Designing a minibinder against rice cytochrome b-c1 complex subunit 7

This site on cytochrome b-c1 complex subunit 7 from rice (Oryza) mixes oily leucines and methionines with charged lysines, arginines and aspartates. A binder has to cover the nonpolar surface without stranding those charges away from water or a partner. Every structure and outcome here is a prediction, and none rests on a binding measurement.

Target sequence: MSSMLSAFSQWFVNPRRNPLARLHMQAISSRLRKYGLRYDDLYDPKHDLDIKEALERLPREVVDARHQRLKRAMDLSMKHQYLSENDQAQQTPFRGYLSDMMDLVKKERLEREELGALPLHQRTLP

Starting binder, 66 residues: SVDELIERTLNGDEEAAYALVNVVRDGSEEDKDALMKYIDEGDDDEDALEVLSTMVVLLRHIIIHN

The predicted pose of the binder on its target:
Amino acid sequence: MSSMLSAFSQWFVNPRRNPLARLHMQAISSRLRKYGLRYDDLYDPKHDLDIKEALERLPREVVDARHQRLKRAMDLSMKHQYLSENDQAQQTPFRGYLSDMMDLVKKERLEREELGALPLHQRTLP
Amino acid sequence: SVDELIERTLNGDEEAAYALVNVVRDGSEEDKDALMKYIDEGDDDEDALEVLSTMVVLLRHIIIHN
Repeated sequence: MSSMLSAFSQWFVNPRRNPLARLHMQAISSRLRKYGLRYDDLYDPKHDLDIKEALERLPREVVDARHQRLKRAMDLSMKHQYLSENDQAQQTPFRGYLSDMMDLVKKERLEREELGALPLHQRTLP
Repeated sequence: SVDELIERTLNGDEEAAYALVNVVRDGSEEDKDALMKYIDEGDDDEDALEVLSTMVVLLRHIIIHN
């Protein structure tokens, strides 16, 4: 039911349960702004094929923008620098772009696995 | 060398990937410049994008928790 979401949604559950959760999310937001990153930029496509497929299906413009954010963050990290305060203020660290496609990819994978578990007479043959 | 670490990372060598992260964190300026040049020149290169994404993911604990 929600197990395919649990790995990623656990990043949010802890902050939502107590008054200090807001301070934790503000700290995460501040650090993301320093590097010009979005939370969705931190998902790992190498170790999660659903994320890899989701990135492959997103519009080219979205993927190119992600690429440029990652390059900027790496450059800043190597130089031990942050974005200027003005640039940090213009960032939208929690504006997502990946979750809807990731949910679709996971739903399609689970449907294929459920069909694979059914008797063969229920599966479409070529 | 940085070029060797990049090639090994693309072939799935986790030790090489962590070595590239060490270049980002504490590497010489020469090694950092070589790595950043590879990343900057690789805008249309699927391999360069993979290396970049791998390094950012490995650095995420520093970005989120520091």

The binder engages mainly through helices 3 and 4. Each round makes substitutions in the parent, meaning the best design so far.

1. What do Val24Trp and Asn66Trp do? They leave predicted binding about the same, so the parent stays. On helix 2, Trp24 touches the target's Met74, Ser77 and Met78 as valine does, adding a hydrogen bond to Ser77. At the binder's tail, Trp66 only grazes target Arg31, like the asparagine before it.

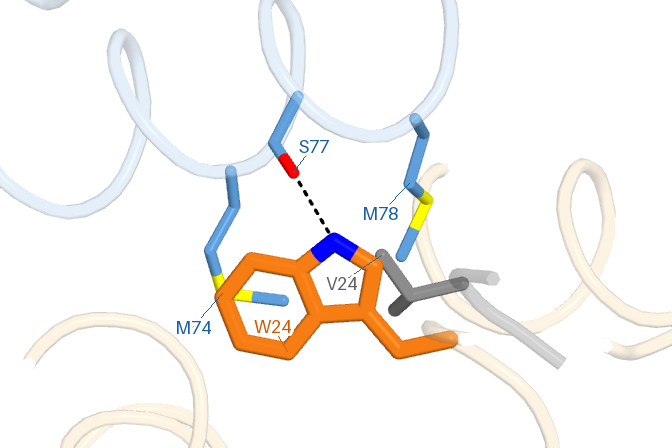
Val24Trp is shown with the old side chain gray, the new one orange, and target Met74, Ser77 and Met78 blue. These views use one predicted model apiece and draw its polar contacts as dashes; the text goes by what most predictions agree on, which may be fewer bonds.

2. How do Leu49Met and Val57Ile, both in helix 4, fare? The pair comes out ahead in the prediction and is carried forward. Met49 keeps leucine's contact with target His67, while Ile57 sits more loosely against target Asp44 than valine does. Packing elsewhere is both gained and lost, so the contacts offer no clear explanation.

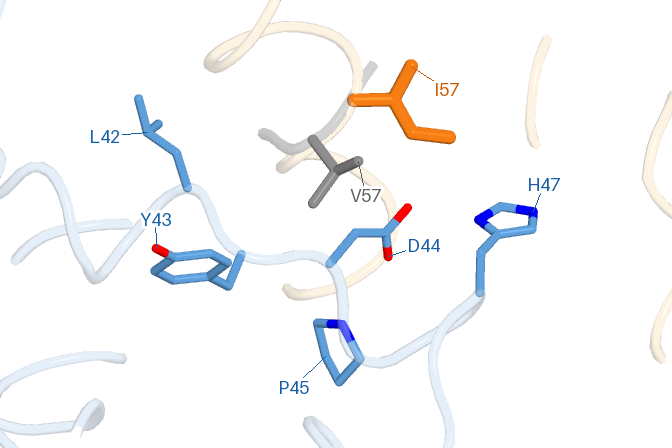
Val57Ile is shown near target Leu42, Asp44 and His47.

3. What follows from Ser53Thr, Ile57Val and Arg60Met in helix 4? They are predicted to boost binding greatly, making this the new parent. The binder's Arg60 hydrogen-bonds to the backbone of target Leu42, whereas Met60 nestles among target Arg31, Tyr35, Leu37 and Leu42. Thr53 reaches target Leu70, and the restored Val57 meets target Leu42 and Asp44. Flexible, uncharged methionine plausibly suits its largely nonpolar patch, though the three substitutions share the credit.

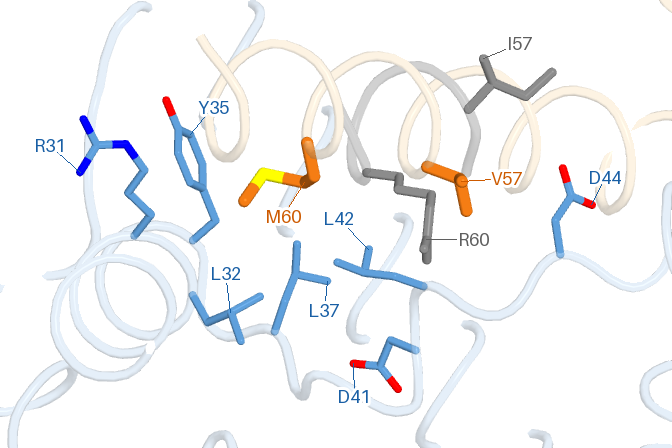
Arg60Met and Ile57Val appear with target Arg31, Tyr35, Leu37, Leu42 and Asp44.

4. Where do Lys32Met, Leu59Tyr and Met60Leu leave the design? It comes out far behind in the prediction and is dropped. In the parent, Lys32 of helix 3 hydrogen-bonds to the backbone of target Met78, Leu59 skims target Ser77, and Met60 covers the patch around target Tyr35. The variant cannot be placed reliably on the target, so no new contacts explain the loss.

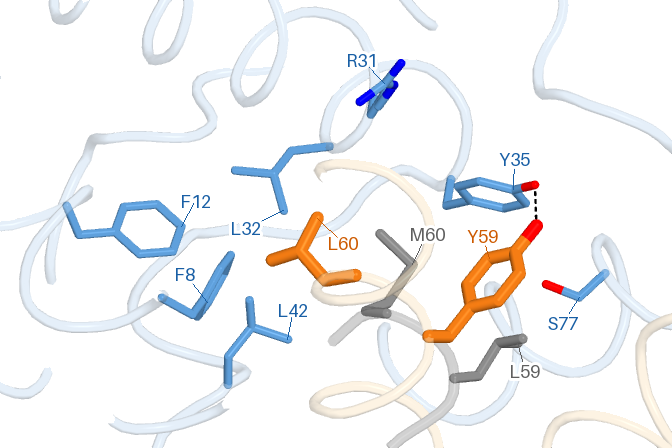
Met60Leu and Leu59Tyr are drawn with target Arg31, Tyr35, Leu42 and Ser77.

5. What about Lys32His, Leu35Thr and Leu52Phe? This set is predicted to diminish binding sharply, and the parent stands. The parent's Lys32 and Leu35 engage target Met78, and its Leu52 lies against target Leu70, Lys71 and Met74. Polar threonine or bulky phenylalanine might disturb that packing, but the modelled arrangement is too uncertain to tell.

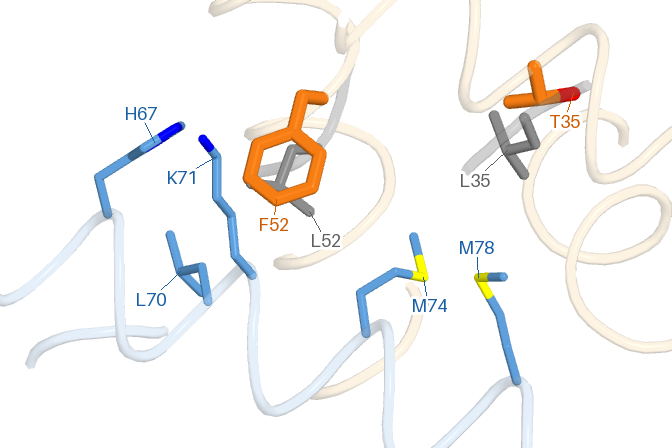
Leu52Phe and Leu35Thr appear with target Leu70, Lys71, Met74 and Met78.

6. How does a design with Asp43Glu, Glu50Gln and Met55Val compare? It comes out ahead in the prediction and becomes the parent. On helix 4, Gln50 gives up glutamate's salt bridge to target Lys46 but still rests against it, and hydrogen-bonds to target Asp44. Removing a negative charge near that aspartate may help. Meanwhile, the binder's loop residue 43 loses its salt bridge to target Lys71, and its residue 55 remains marginal to target Met74.

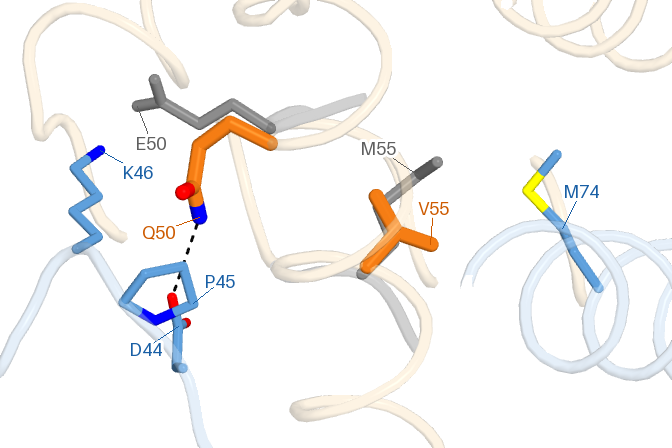
Glu50Gln and Met55Val are shown with target Asp44, Lys46 and Met74.

7. What is the effect of Glu46Arg, Val56Leu and Ile64Arg in helix 4? They are predicted to diminish binding greatly and are discarded. The charge reversal at binder position 46 swaps a salt bridge with target Lys52 for one with target Glu56. Leu56 keeps target Leu70 but trades target Leu37 for Ala73 and Met74, while Arg64 lies against target Arg31 as isoleucine does. Crowding at 56 or like charges meeting at 64 could contribute.

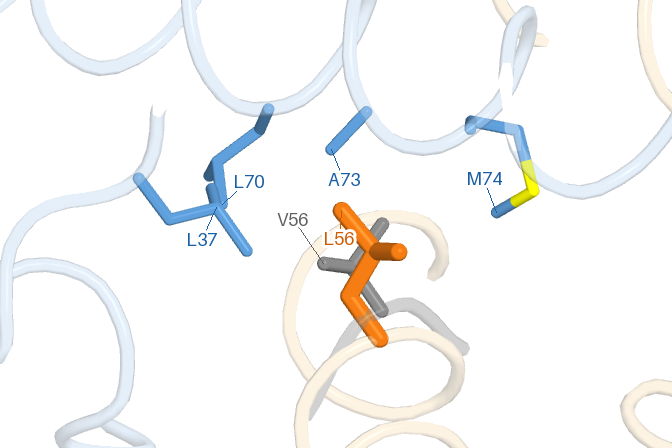
Val56Leu is drawn among target Leu37, Leu70, Ala73 and Met74.

8. How do Met36Arg, Met49Leu and Gln50Arg perform? The variant comes out behind in the prediction and is not kept. On helix 3, Arg36 forms a salt bridge with target Asp75 but gives up methionine's packing against target Met74 and Met78. Arg50 finds no lasting partner, and Leu49 still touches target His67. The new charge pair apparently fails to repay what is lost.

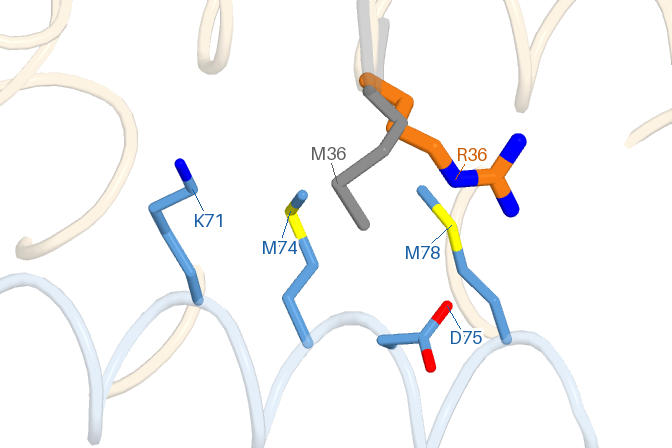
Met36Arg appears beside target Lys71, Met74, Asp75 and Met78.

9. What happens with Leu10Trp and Met60Asn? Together they are predicted to diminish binding, so the parent remains. On helix 1, position 10 goes from brushing target Lys46 to a backbone hydrogen bond with it. Asn60 hydrogen-bonds to target Arg31 and touches target Leu42, but misses the target's Tyr35 and Leu37. A short, polar side chain probably covers this patch less well.

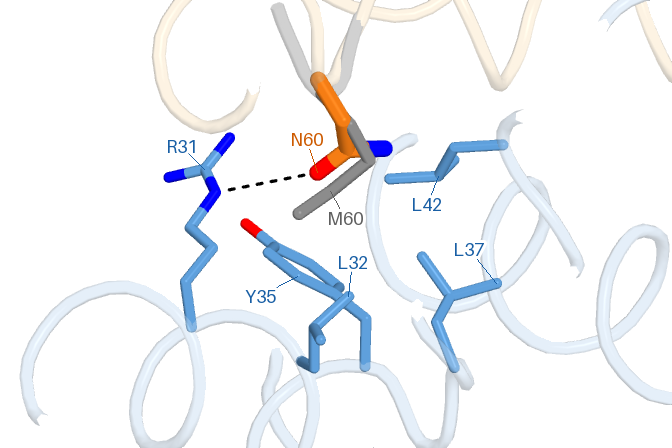
Met60Asn is shown with target Arg31, Tyr35, Leu37 and Leu42.

10. Where do Met49Lys and Val57Pro place the design? It comes out behind in the prediction and is set aside. Lys49 preserves the contact with target His67, and Pro57 keeps target Leu42 while adding target Phe8. Elsewhere, salt bridges to target Lys52 and Arg60 disappear. Proline lacks the backbone hydrogen that a helix relies on, so it may strain helix 4.

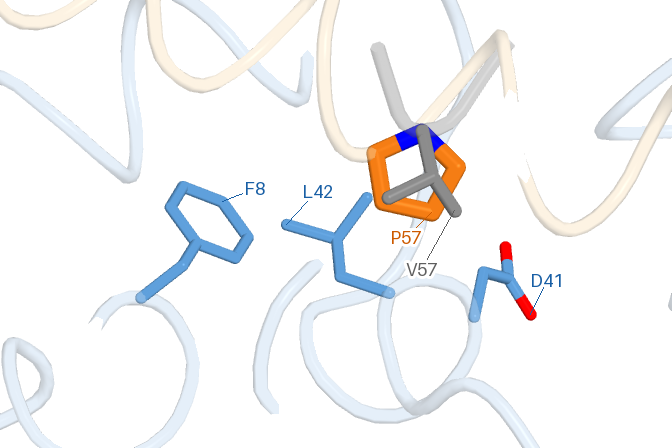
Val57Pro is drawn near target Phe8, Asp41 and Leu42.

11. What do Gly12Glu, Ile39Tyr and Met60Leu bring? The trio comes out far behind in the prediction and goes no further. In a binder loop, Glu12 makes fuller contact with target Lys46. However, Tyr39 keeps target Met74 while losing target Lys71, and Leu60 retains the target's Leu37 and Leu42 without its Arg31 and Tyr35. Branched leucine may lack methionine's reach, although its effect is not isolated.

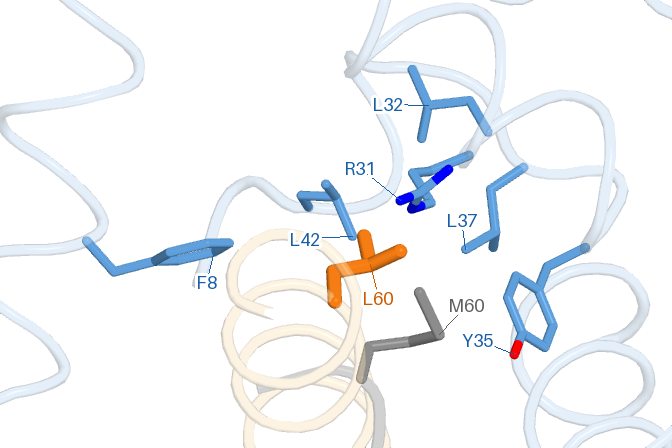
Met60Leu appears with target Arg31, Tyr35, Leu37 and Leu42.

12. How does the binder respond to Val56Leu, Met60Asp and Ile63Glu? These are predicted to diminish binding severely, and none is retained. The binder shifts on the target, with Leu56 again leaving target Leu37. Asp60 pairs with target Arg31 but abandons the rest of methionine's patch. Glu63 only brushes target Tyr35, where isoleucine rests on both it and Arg31. Carboxylates seem poor replacements for this nonpolar packing.

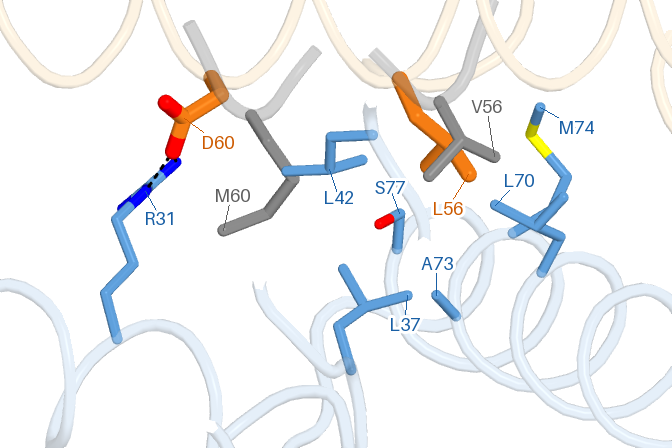
Met60Asp and Val56Leu are shown with target Arg31, Leu37, Leu42, Leu70 and Met74.

13. What results from Asp40Trp, Ile63Tyr and Ile64Asp? The design comes out roughly level in the prediction, and the parent is unchanged. On helix 3, Trp40 replaces a salt bridge to target Lys71 with packing against that residue and target Met74. Tyr63 exchanges its packing for a backbone hydrogen bond to target Arg31, and Asp64 turns a nonpolar contact with that arginine into a salt bridge. Gains and losses may cancel.

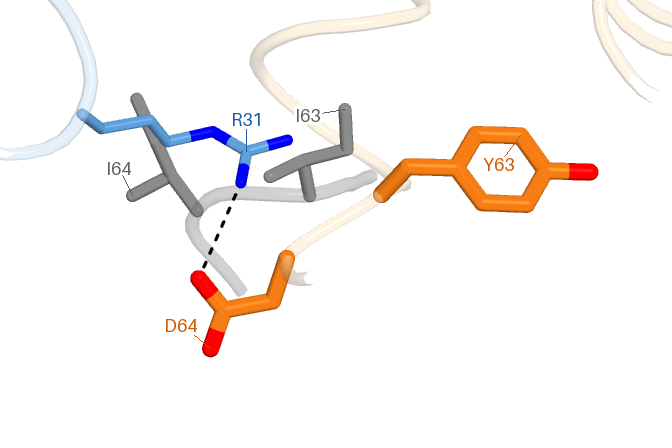
Ile64Asp and Ile63Tyr appear beside target Arg31, with the old binder laid onto the new pose.

14. How do Met49Lys and Val57Ile fare together? Predicted binding hardly moves, so the parent stays. Lys49 maintains the contact with target His67, and Ile57 touches target Asp44 as well as Leu42. This variant differs from that of round 10 only at binder position 57, which points to proline as the liability there.

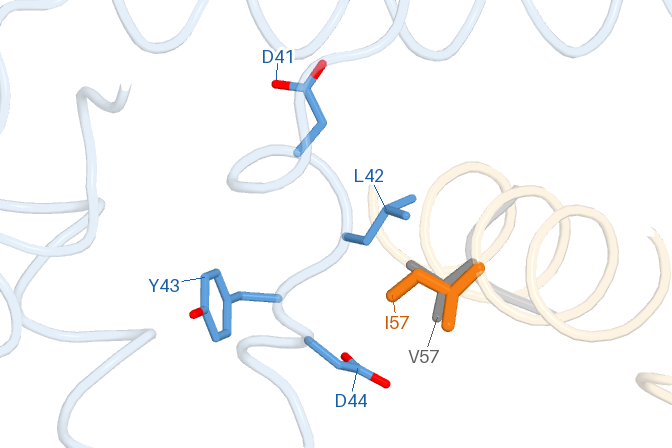
Val57Ile is drawn with target Asp41, Leu42, Tyr43 and Asp44.

15. What is the effect of Gln50Lys and Ile63Glu? The pair is predicted to diminish binding greatly and is rejected. Lys50 loses glutamine's contacts with target Asp44 and Lys46, perhaps repelled by the latter. Glu63 gains a salt bridge to target Arg31 and a hydrogen bond to target Tyr35. Those look favorable, but may not repay the cost of taking a charge out of water.

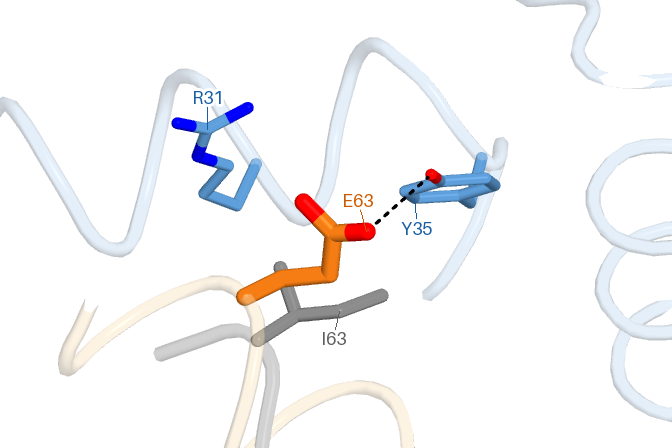
Ile63Glu is shown beside target Arg31 and Tyr35.

16. Where do Leu35Ala, Ile39Arg and Glu46His leave the design? It comes out far behind in the prediction, and the parent holds. Small Ala35 scarcely reaches target Met74 and Met78, which leucine covers, and His46 loses the salt bridge to target Lys52. Arg39 keeps isoleucine's contacts and pairs with target Asp75, yet the bridge from binder Asp40 to target Lys71 vanishes. Thinner packing and lost charge pairs may both matter.

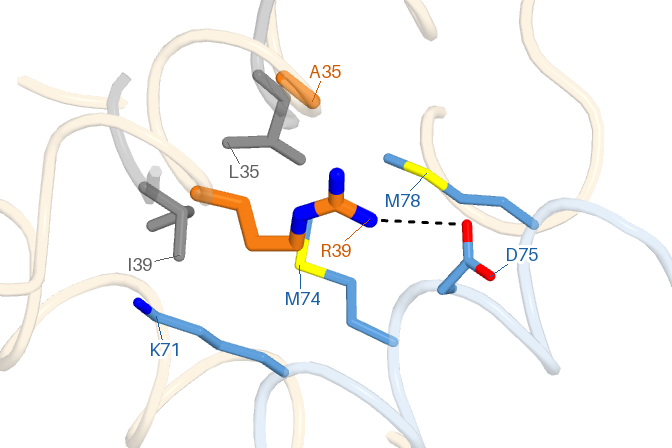
Ile39Arg and Leu35Ala appear with target Lys71, Met74, Asp75 and Met78.

The best design overall is the one from round 6, which comes out far ahead of the start in the prediction and has a confidently modelled interface. It carries Asp43Glu, Leu49Met, Glu50Gln, Ser53Thr, Met55Val and Arg60Met.

Final sequence: SVDELIERTLNGDEEAAYALVNVVRDGSEEDKDALMKYIDEGEDDEDAMQVLTTVVVLLMHIIIHN

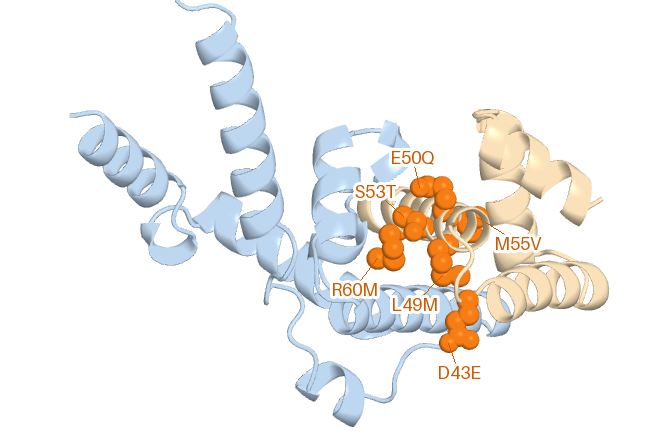
The whole final complex shows the target in pale blue and the binder in pale orange, with side chains that differ from the start as orange spheres.

The predictions favor a binder that covers two largely nonpolar patches. Around the target's Leu70, Met74 and Met78, that means hydrophobic side chains such as the binder's Val24, Leu35, Met36, Ile39 and Leu52. Around the target's Tyr35, Leu37 and Leu42, it means a long, flexible methionine at binder position 60, supported by compact Val56, valine or isoleucine at 57, and an uncharged residue at 63.

Around these patches, the favored design sets neutral Gln50 against target Asp44 and Lys32 against the backbone of target Met78. Its Asp40, Asp44 and Glu46 pair with the target's Lys71, Arg60 and Lys52, respectively. Binder positions 24, 40, 49, 64 and 66 appear to allow some variety.

In the binder, the predictions argue against proline at 57, leucine at 56 or 60, a positive charge at 50, and small, polar or charged replacements at 35, 36, 39, 60 and 63, even when these add a salt bridge. Because the substitutions come in groups, most of these single-position preferences remain inferences.